Interviewer: What is the target?

Designer: It is a bacterial protein containing a cro/C1-type helix-turn-helix domain, and our sequence may cover just one domain. The binder is a nanobody.

Interviewer: The target sequence is MKDLNVAIDINKGMLGVINDMNELNFVDGIKTLNKLYGVTLKALARHTGINYSTLRCMCNTEDKCISNANCREAIQNLKVIYISK

The nanobody starts as QVQLQESGGGLVQAGGSLRLSCAASGRLFRYYASGWFRQAPGKEREFVATVSGDGSSTVYADFVKGRFTLSRDNAKNMVYLQMNSLKPEDTAVYYCGAAVSRSVDIGVGDVDYWGQGTQVTVSS

Folding the sequences together gives this model.
């Protein structure tokens, strides 16, 4: 019962972060999804198309290591998977 | 890339009040716990008050004793510290800090983003 309310709050936060992500805050967005909202780096790799090792590096070093266009595509992929209607 | 800028510091007589403001950049700031820390000359930086990202939870250090009020306005990306009944012991550089954390129980070592600080001086 109480676990359902926590899951609802986590899901709302996750969707909010995805909607607020852009190429300028991409690394912060990935870290926030992972550390605050429990989206695993393996799930992020599957859903963005970014290699797991690249995502791990982003979280550890703050280095984006991909183009702005690839960040926008990754964000759009997340929106399709998690937010689409 | 959260960037924090404090303002509102200055010189005030004991018993007076000051309001500190922290302007944050970045659309993700509203998800992070944030608050105020202070460092007096020759002392280590210490926790003053923190608030959760959504503003639902707030924690104060014991020495505050109801004299300070922390608030946050996510529409403006602002965090405020209203300091009343100021004492000479409150003299310090006050820093805005934010942590990639949902918990308000954040210490100095948990902070991911710091501002540059604003000086508060309380004369006797």
């Amino acid at each position: 019962m109480k676990d359902l309310n926590v899951a609802i709050d986590i899901n709302k936060g996750m969707l909010g972060v995805i909607n607020d992500m852009n190429e300028l805050n991409f690394v912060d967005g990935i870290k926030t999804l992972n550390k605050l909202y429990g989206v695993t780096l393996k799930a992020l790799a599957r859903h963005t198309g970014i290699n797991y090792s690249t995502l791990r590096c982003m979280c550890n070093t703050e280095d984006k290591c991909i183009s702005n266009a690839n960040c926008r595509e990754a964000i759009q992929n997340l929106k399709v998977i998690y937010i689409s209607k | 890339q959260v960037q924090l800028q404090e303002s509102g510091g200055g010189l005030v007589q004991a018993g007076g009040s000051l309001r500190l403001s922290c302007a944050a950049s970045g659309r993700l700031f509203r998800y992070y716990a944030s608050g105020w820390f202070r460092q007096a000359p020759g002392k280590e930086r210490e926790f003053v008050a923190t608030v959760s990202g959504d503003g639902s939870s707030t924690v104060y250090a014991d020495f505050v004793k109801g004299r300070f009020t922390l608030s946050r306005d996510n529409a403006k990306n602002m965090v405020y510290l209203q300091m009343n009944s100021l004492k000479p012991e409150d003299t310090a550089v006050y820093y805005c800090g934010a942590a990639v954390s949902r918990s308000v129980d954040i210490g100095v070592g948990d902070v991911d983003y710091w501002g540059q600080g604003t000086q508060v001086t309380v004369s006797s």

Where do they meet?

Designer: On a mostly helical target surface that includes G16, V17, D20, D28, K31, T32, K35 and L36, with N25 and E62 in loops. The nanobody approaches with its CDR1 and CDR3 loops. Numbering runs sequentially along each chain, with no antibody scheme. All structures and binding effects here are computed, not measured, and may be mistaken.

Interviewer: What does I106→L + Y113→R do in the binder's CDR3?

Designer: It is predicted to bind more weakly. Y113 starts with a hydrogen bond to the target's D28, while I106 has no lasting contact. The variant has no reliable placement, so I can't say why it suffers. The starting design remains the running best.

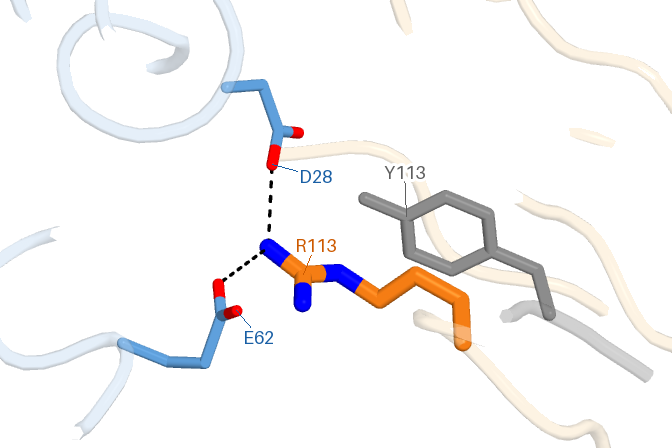
Y113→R near the target's D28 and E62, with the old side chain gray, the new one orange and target residues blue. Here and below, any dashes link polar atoms that lie close in one sampled model; the discussion ignores those that don't recur across predictions.

Interviewer: How about R27→S + L28→Y in CDR1?

Designer: Predicted binding is about unchanged. R27 rests against the target's D20, whereas serine hydrogen-bonds to its N25. Tyrosine keeps leucine's contacts with target D20, N25 and D28, reaches G29, and hydrogen-bonds to the backbone of V17 and M21. Gains and losses may cancel, and neither swap is kept.

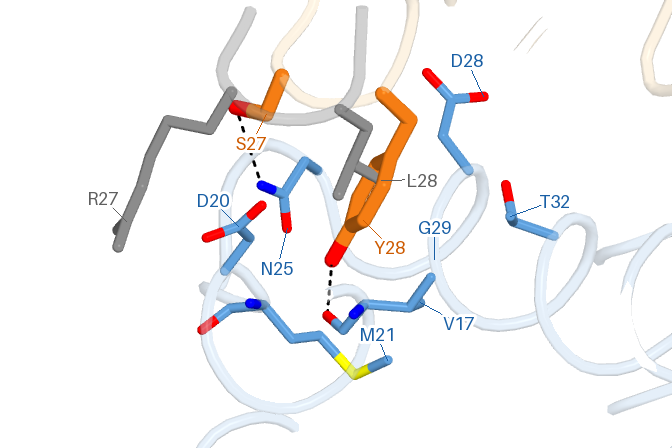
R27→S + L28→Y beside target V17, D20, M21 and N25.

Interviewer: And R27→L + L28→I?

Designer: That pair is predicted to destabilize the complex. No dependable arrangement emerges. Leucine lacks arginine's charge beside the target's acidic D20, and isoleucine branches closer to the backbone than L28 does, so either could spoil the fit. Both are dropped.

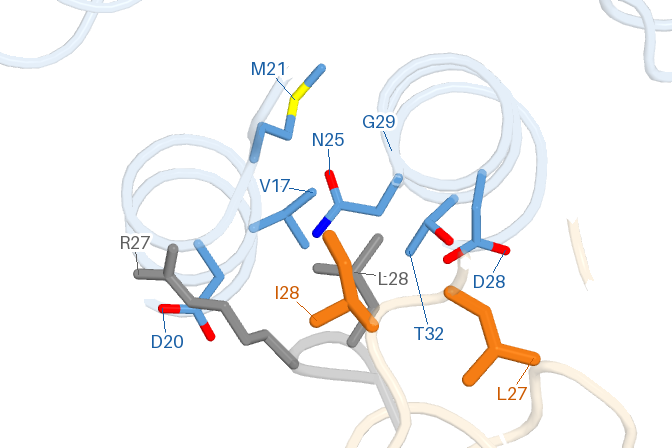
R27→L + L28→I near target D20, N25 and D28.

Interviewer: What comes of R30→K + Y32→W, also in CDR1?

Designer: This design is predicted to bind more tightly. Lysine preserves arginine's salt bridge to the target's D20. Tryptophan keeps tyrosine's hydrogen bond to target T32, but lies against D28 instead of T32 and L36. The larger ring may sit better there, though the two swaps can't be separated. Both enter the running best.

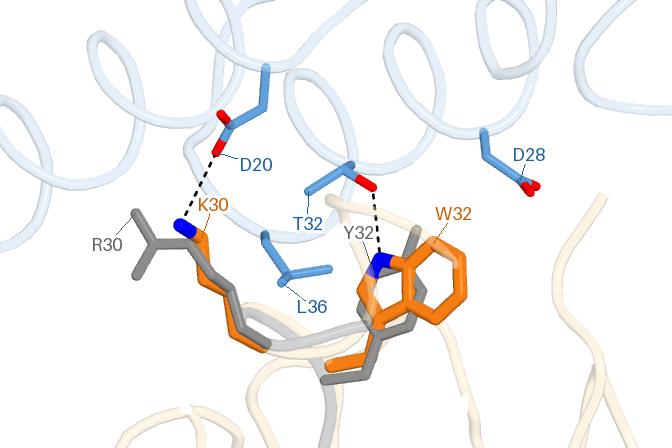
R30→K + Y32→W with target D20, D28, T32 and L36.

Interviewer: From there, what about R27→Y + Y31→V?

Designer: Predicted binding is much weaker. In the running best, R27 forms a salt bridge with the target's D20, while Y31 lies over target G16 and V17 and hydrogen-bonds to D20 and the G16 backbone. The variant's position is uncertain, but tyrosine can't supply that charge, and valine has neither the ring nor the hydroxyl.

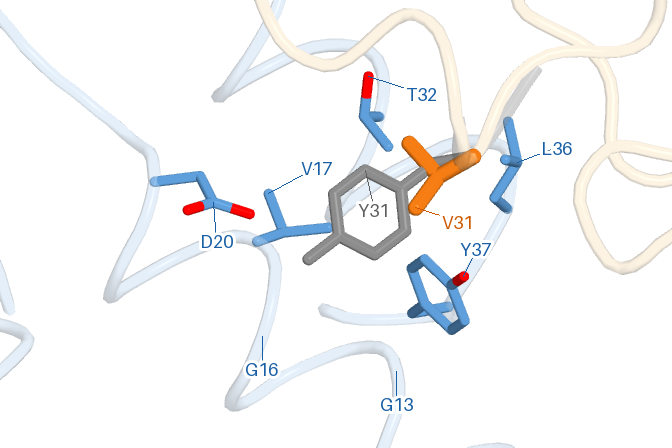
Y31→V, laid onto the earlier design's pose, near target G16, V17 and D20.

Interviewer: Suppose the step is Y31→R + R102→H.

Designer: It is predicted to destabilize the complex severely. Y31's ring covers the target's G16, where the absence of a side chain lets a flat group come close, and CDR3's R102 leans on target L36. The variant finds no convincing placement. A flexible arginine may be a poor substitute for that ring, though histidine could contribute too.

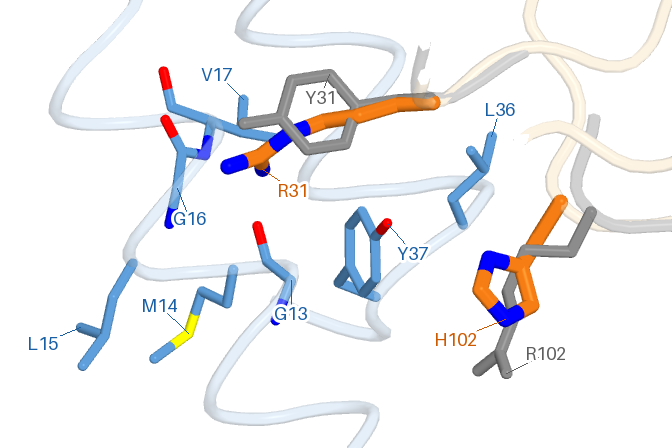
Y31→R + R102→H, laid onto the earlier design's pose, near target G16, V17, L36 and Y37.

Interviewer: What does I106→L + Y113→R do on the current running best?

Designer: Now it is predicted to stabilize the complex. Tyrosine's hydrogen bond to the target's D28 gives way to arginine salt bridges with both D28 and E62, despite the target's positive K31 nearby. The binder's V2 also gains a backbone hydrogen bond to D28, while position 106 still makes no lasting contact.

Charge pairing is the likely benefit. The same swaps fare worse without K30 and W32, so their value appears to depend on CDR1. Both are carried forward.

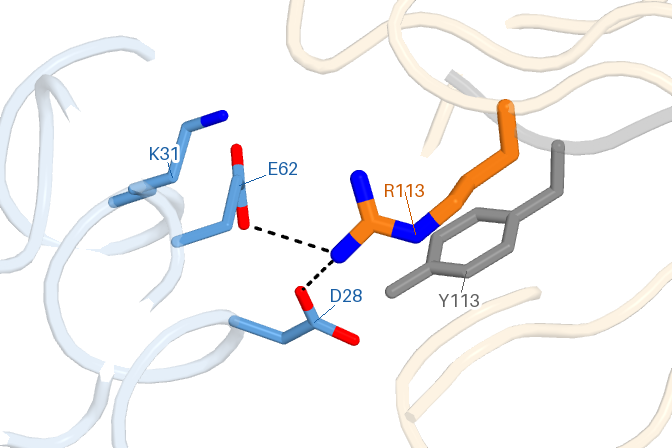
Y113→R among target D28, K31 and E62.

Interviewer: How does L28→M + V100→D fare?

Designer: It is predicted to bind far more weakly. L28 nestles against target D20, N25 and D28, and CDR3's V100 against K35 and L36. With no trustworthy model of the variant, I can only suggest that a charged aspartate is costly beside L36, or that methionine fits less snugly.

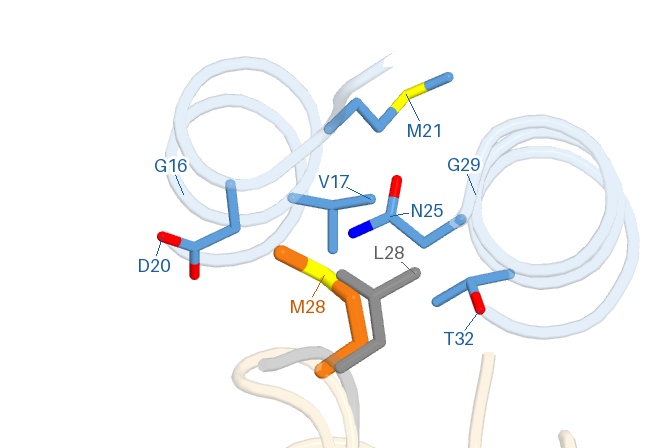
L28→M, laid onto the earlier design's pose, near target V17, D20 and N25.

Interviewer: What about R27→Y + Y31→W?

Designer: A large loss of binding is predicted. R27 contacts the target's D20, and Y31 hydrogen-bonds to D20 and the backbone of G16 and V17. The variant can't be placed with confidence. Tryptophan is aromatic, but bulkier and without the hydroxyl, so it may not reproduce those bonds. Losing R27 could also matter.

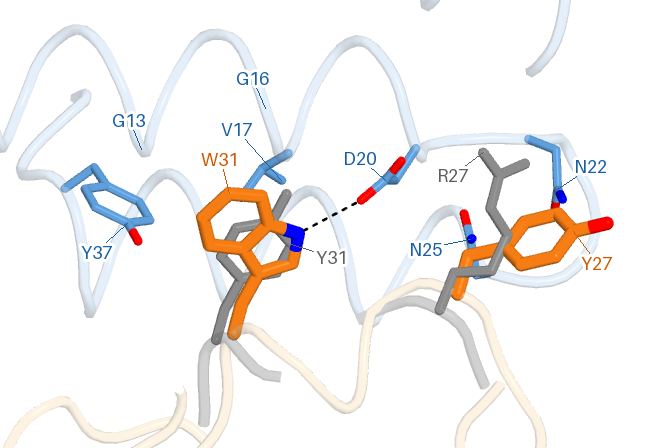
R27→Y + Y31→W near target G16, V17, D20 and N25.

Interviewer: And Y31→F + R102→Q + D112→L?

Designer: Together they are predicted to destabilize the complex greatly. Phenylalanine still covers the target's G16 and V17, but tyrosine's hydrogen bonds disappear. Glutamine retains arginine's contacts with target L36. In CDR3, D112 has salt bridges to target K31 and K35, whereas leucine only grazes K31 and E62. Two sets of polar interactions vanish at once, and either might explain the drop.

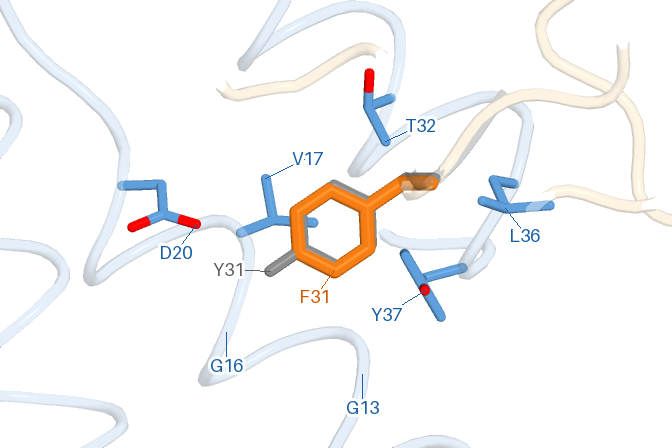
Y31→F beside target G16, V17 and D20.

Interviewer: Take V100→P + D110→E + R113→Y, all in CDR3.

Designer: The prediction is weaker binding. Proline touches target K31 and K35 where valine touches K35 and L36, and neither acid at 110 holds a contact. Tyrosine at 113 still meets target D28 and E62, but a hydrogen bond replaces two salt bridges, which is a plausible cost. The binder's Y31 also loses some contact with G16 and V17. The running best stands.

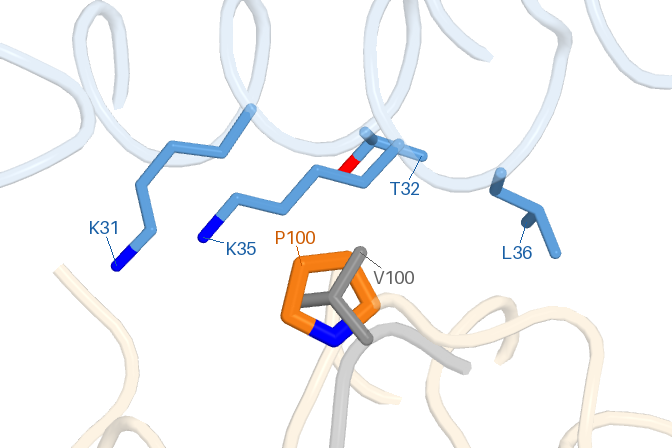
V100→P near target K31, T32, K35 and L36.

Interviewer: What happens with V100→P + R102→P + V108→P?

Designer: The three prolines are predicted to stabilize the complex. Where valine meets target K35 and L36, P100 lies against K31, T32 and K35 and forms a backbone-to-backbone hydrogen bond with L36. P102 still touches L36, though arginine's hydrogen bond to it is gone. Position 108 has no persistent contact either way.

Prolines may stiffen CDR3 in a suitable shape, but none can take sole credit. P100 also appears in the previous step, so it is no guarantee by itself. All three join the running best.

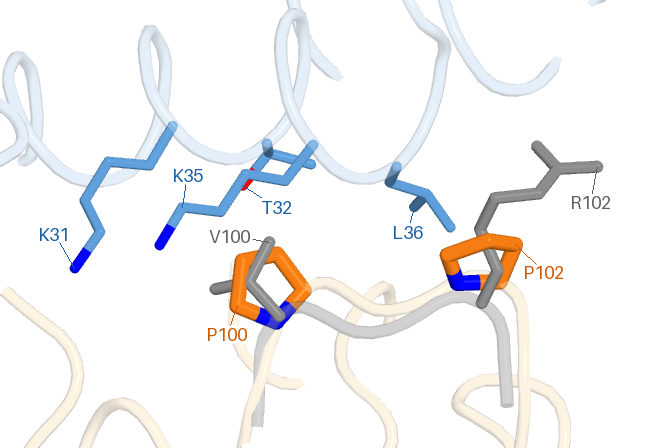
V100→P + R102→P along target K31, T32, K35 and L36.

Interviewer: Then K30→R + P102→I?

Designer: That variant is predicted to bind much more weakly. Arginine keeps the salt bridge to the target's D20, and isoleucine touches its L36 as proline does, so the contacts don't explain the loss. Loop shape or flexibility might.

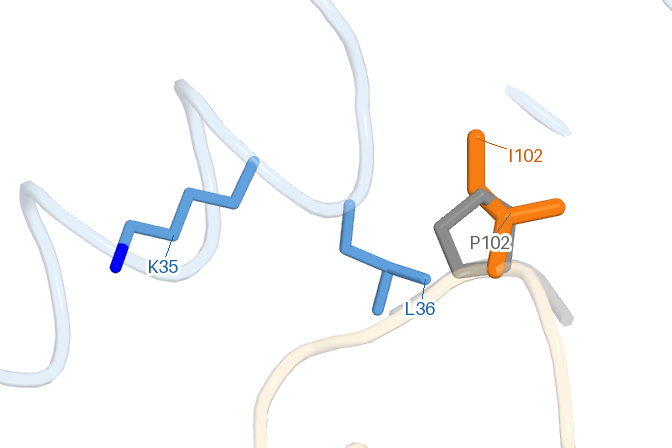
P102→I beside target K35 and L36.

Interviewer: How about L28→F + P100→V + P102→S?

Designer: The complex is predicted to be far less stable. Phenylalanine adds target V17, M21 and G29 to leucine's contacts. However, valine loses proline's contact with target T32 and the backbone bond to L36, and serine lets go of L36. The binder's Y31 also shifts from G16 toward T32. The broader CDR1 contact seems unable to offset a looser CDR3, and may itself disturb the fit.

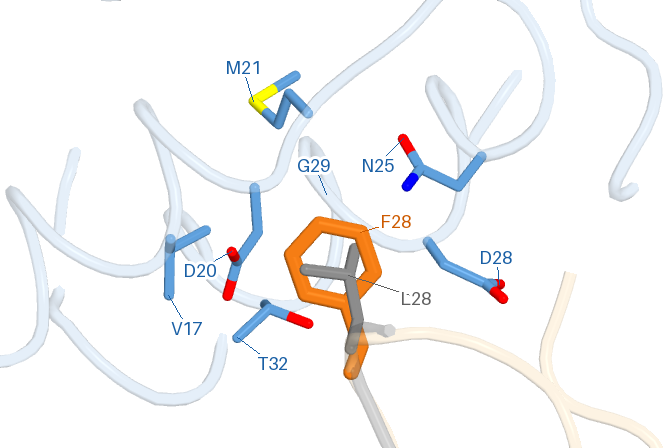
L28→F among target V17, D20, M21, N25, D28 and G29.

Interviewer: What of R27→K + L28→V + Y31→R?

Designer: Predicted binding falls sharply. All three original residues touch the target's D20, with R27 making a salt bridge and Y31 a hydrogen bond. The variant has no credible placement. Lysine keeps the charge, but valine shortens the reach and arginine removes the ring, so this cluster probably needs shape as well as charge.

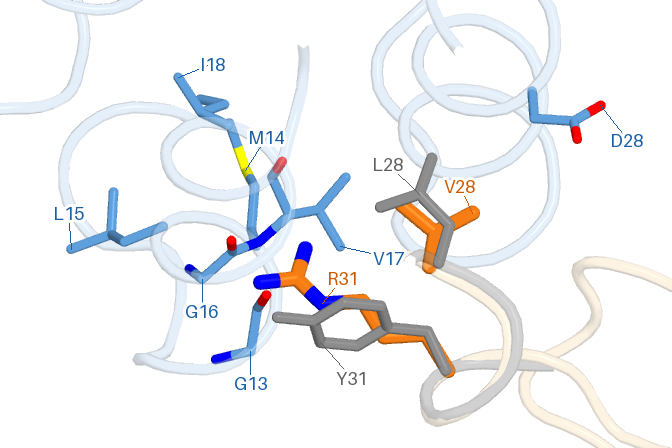
L28→V + Y31→R, laid onto the earlier design's pose, near target G16, V17 and D28.

Interviewer: And R27→G + L28→F?

Designer: These swaps are predicted to destabilize the complex strongly. Glycine gives up the salt bridge and scarcely reaches the target's D20. Phenylalanine again spreads onto target V17, M21 and G29. The binder's Q1 gains a hydrogen bond to the E62 backbone, while P100 loses target T32. The lost charge, a floppier loop or the added bulk could each be responsible.

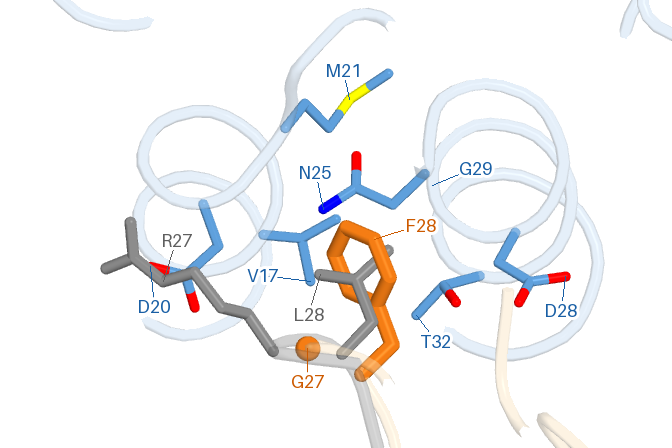
R27→G + L28→F near target V17, D20, M21 and N25.

Interviewer: What does L28→S + W32→N give?

Designer: It is predicted to bind far more weakly. L28 and W32 both press against the target's D28, and W32 hydrogen-bonds to its T32. The variant's arrangement is unresolved, but two small polar side chains probably leave much of that surface uncovered.

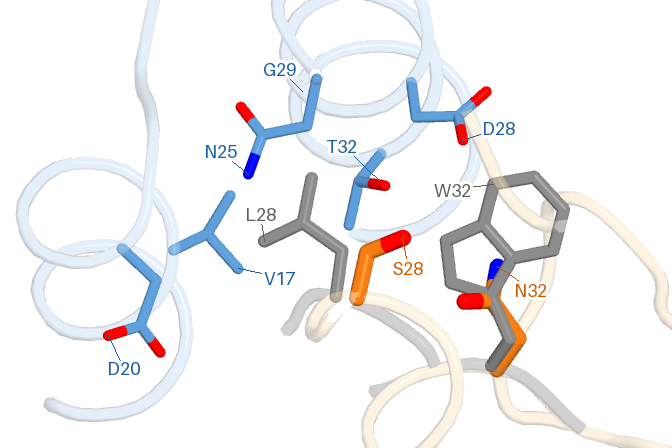
L28→S + W32→N, laid onto the earlier design's pose, near target D20, N25, D28 and T32.

Interviewer: Which design is best overall?

Designer: The one from the three-proline step, carrying R30→K + Y32→W + V100→P + R102→P + I106→L + V108→P + Y113→R. It is predicted to bind much more tightly than the start, with moderate confidence in the modelled interface.

Its sequence is QVQLQESGGGLVQAGGSLRLSCAASGRLFKYWASGWFRQAPGKEREFVATVSGDGSSTVYADFVKGRFTLSRDNAKNMVYLQMNSLKPEDTAVYYCGAAPSPSVDLGPGDVDRWGQGTQVTVSS

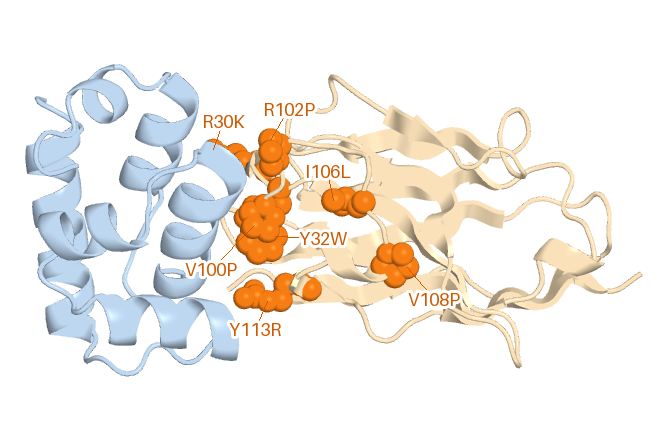
The whole final complex, with the target pale blue, the binder pale orange and side chains that differ from the start as orange spheres.

Interviewer: So what does this target want from a binder?

Designer: In CDR1, the predictions favor positive side chains at 27 and 30 beside the target's D20, and tyrosine at 31, with its ring over G16 and V17 and its hydroxyl free to hydrogen-bond. They favor leucine at 28 and tryptophan at 32 against target D28, although tyrosine at 28 is tolerated alongside serine at 27.

In CDR3, they favor compact, rigid prolines at 100 and 102 along the target's K31-to-L36 stretch, an acid at 112 for K31 and K35, and, with this CDR1, arginine at 113 for D28 and E62. L106 and P108 come along without lasting contacts.

They argue against replacing Y31, shrinking 28 or 32, putting an acid at 100, stripping the charges at 112 and 113, or undoing the prolines at the interface. Every step combines swaps, so these preferences are inferences, and touching more of the target does not by itself improve predicted binding.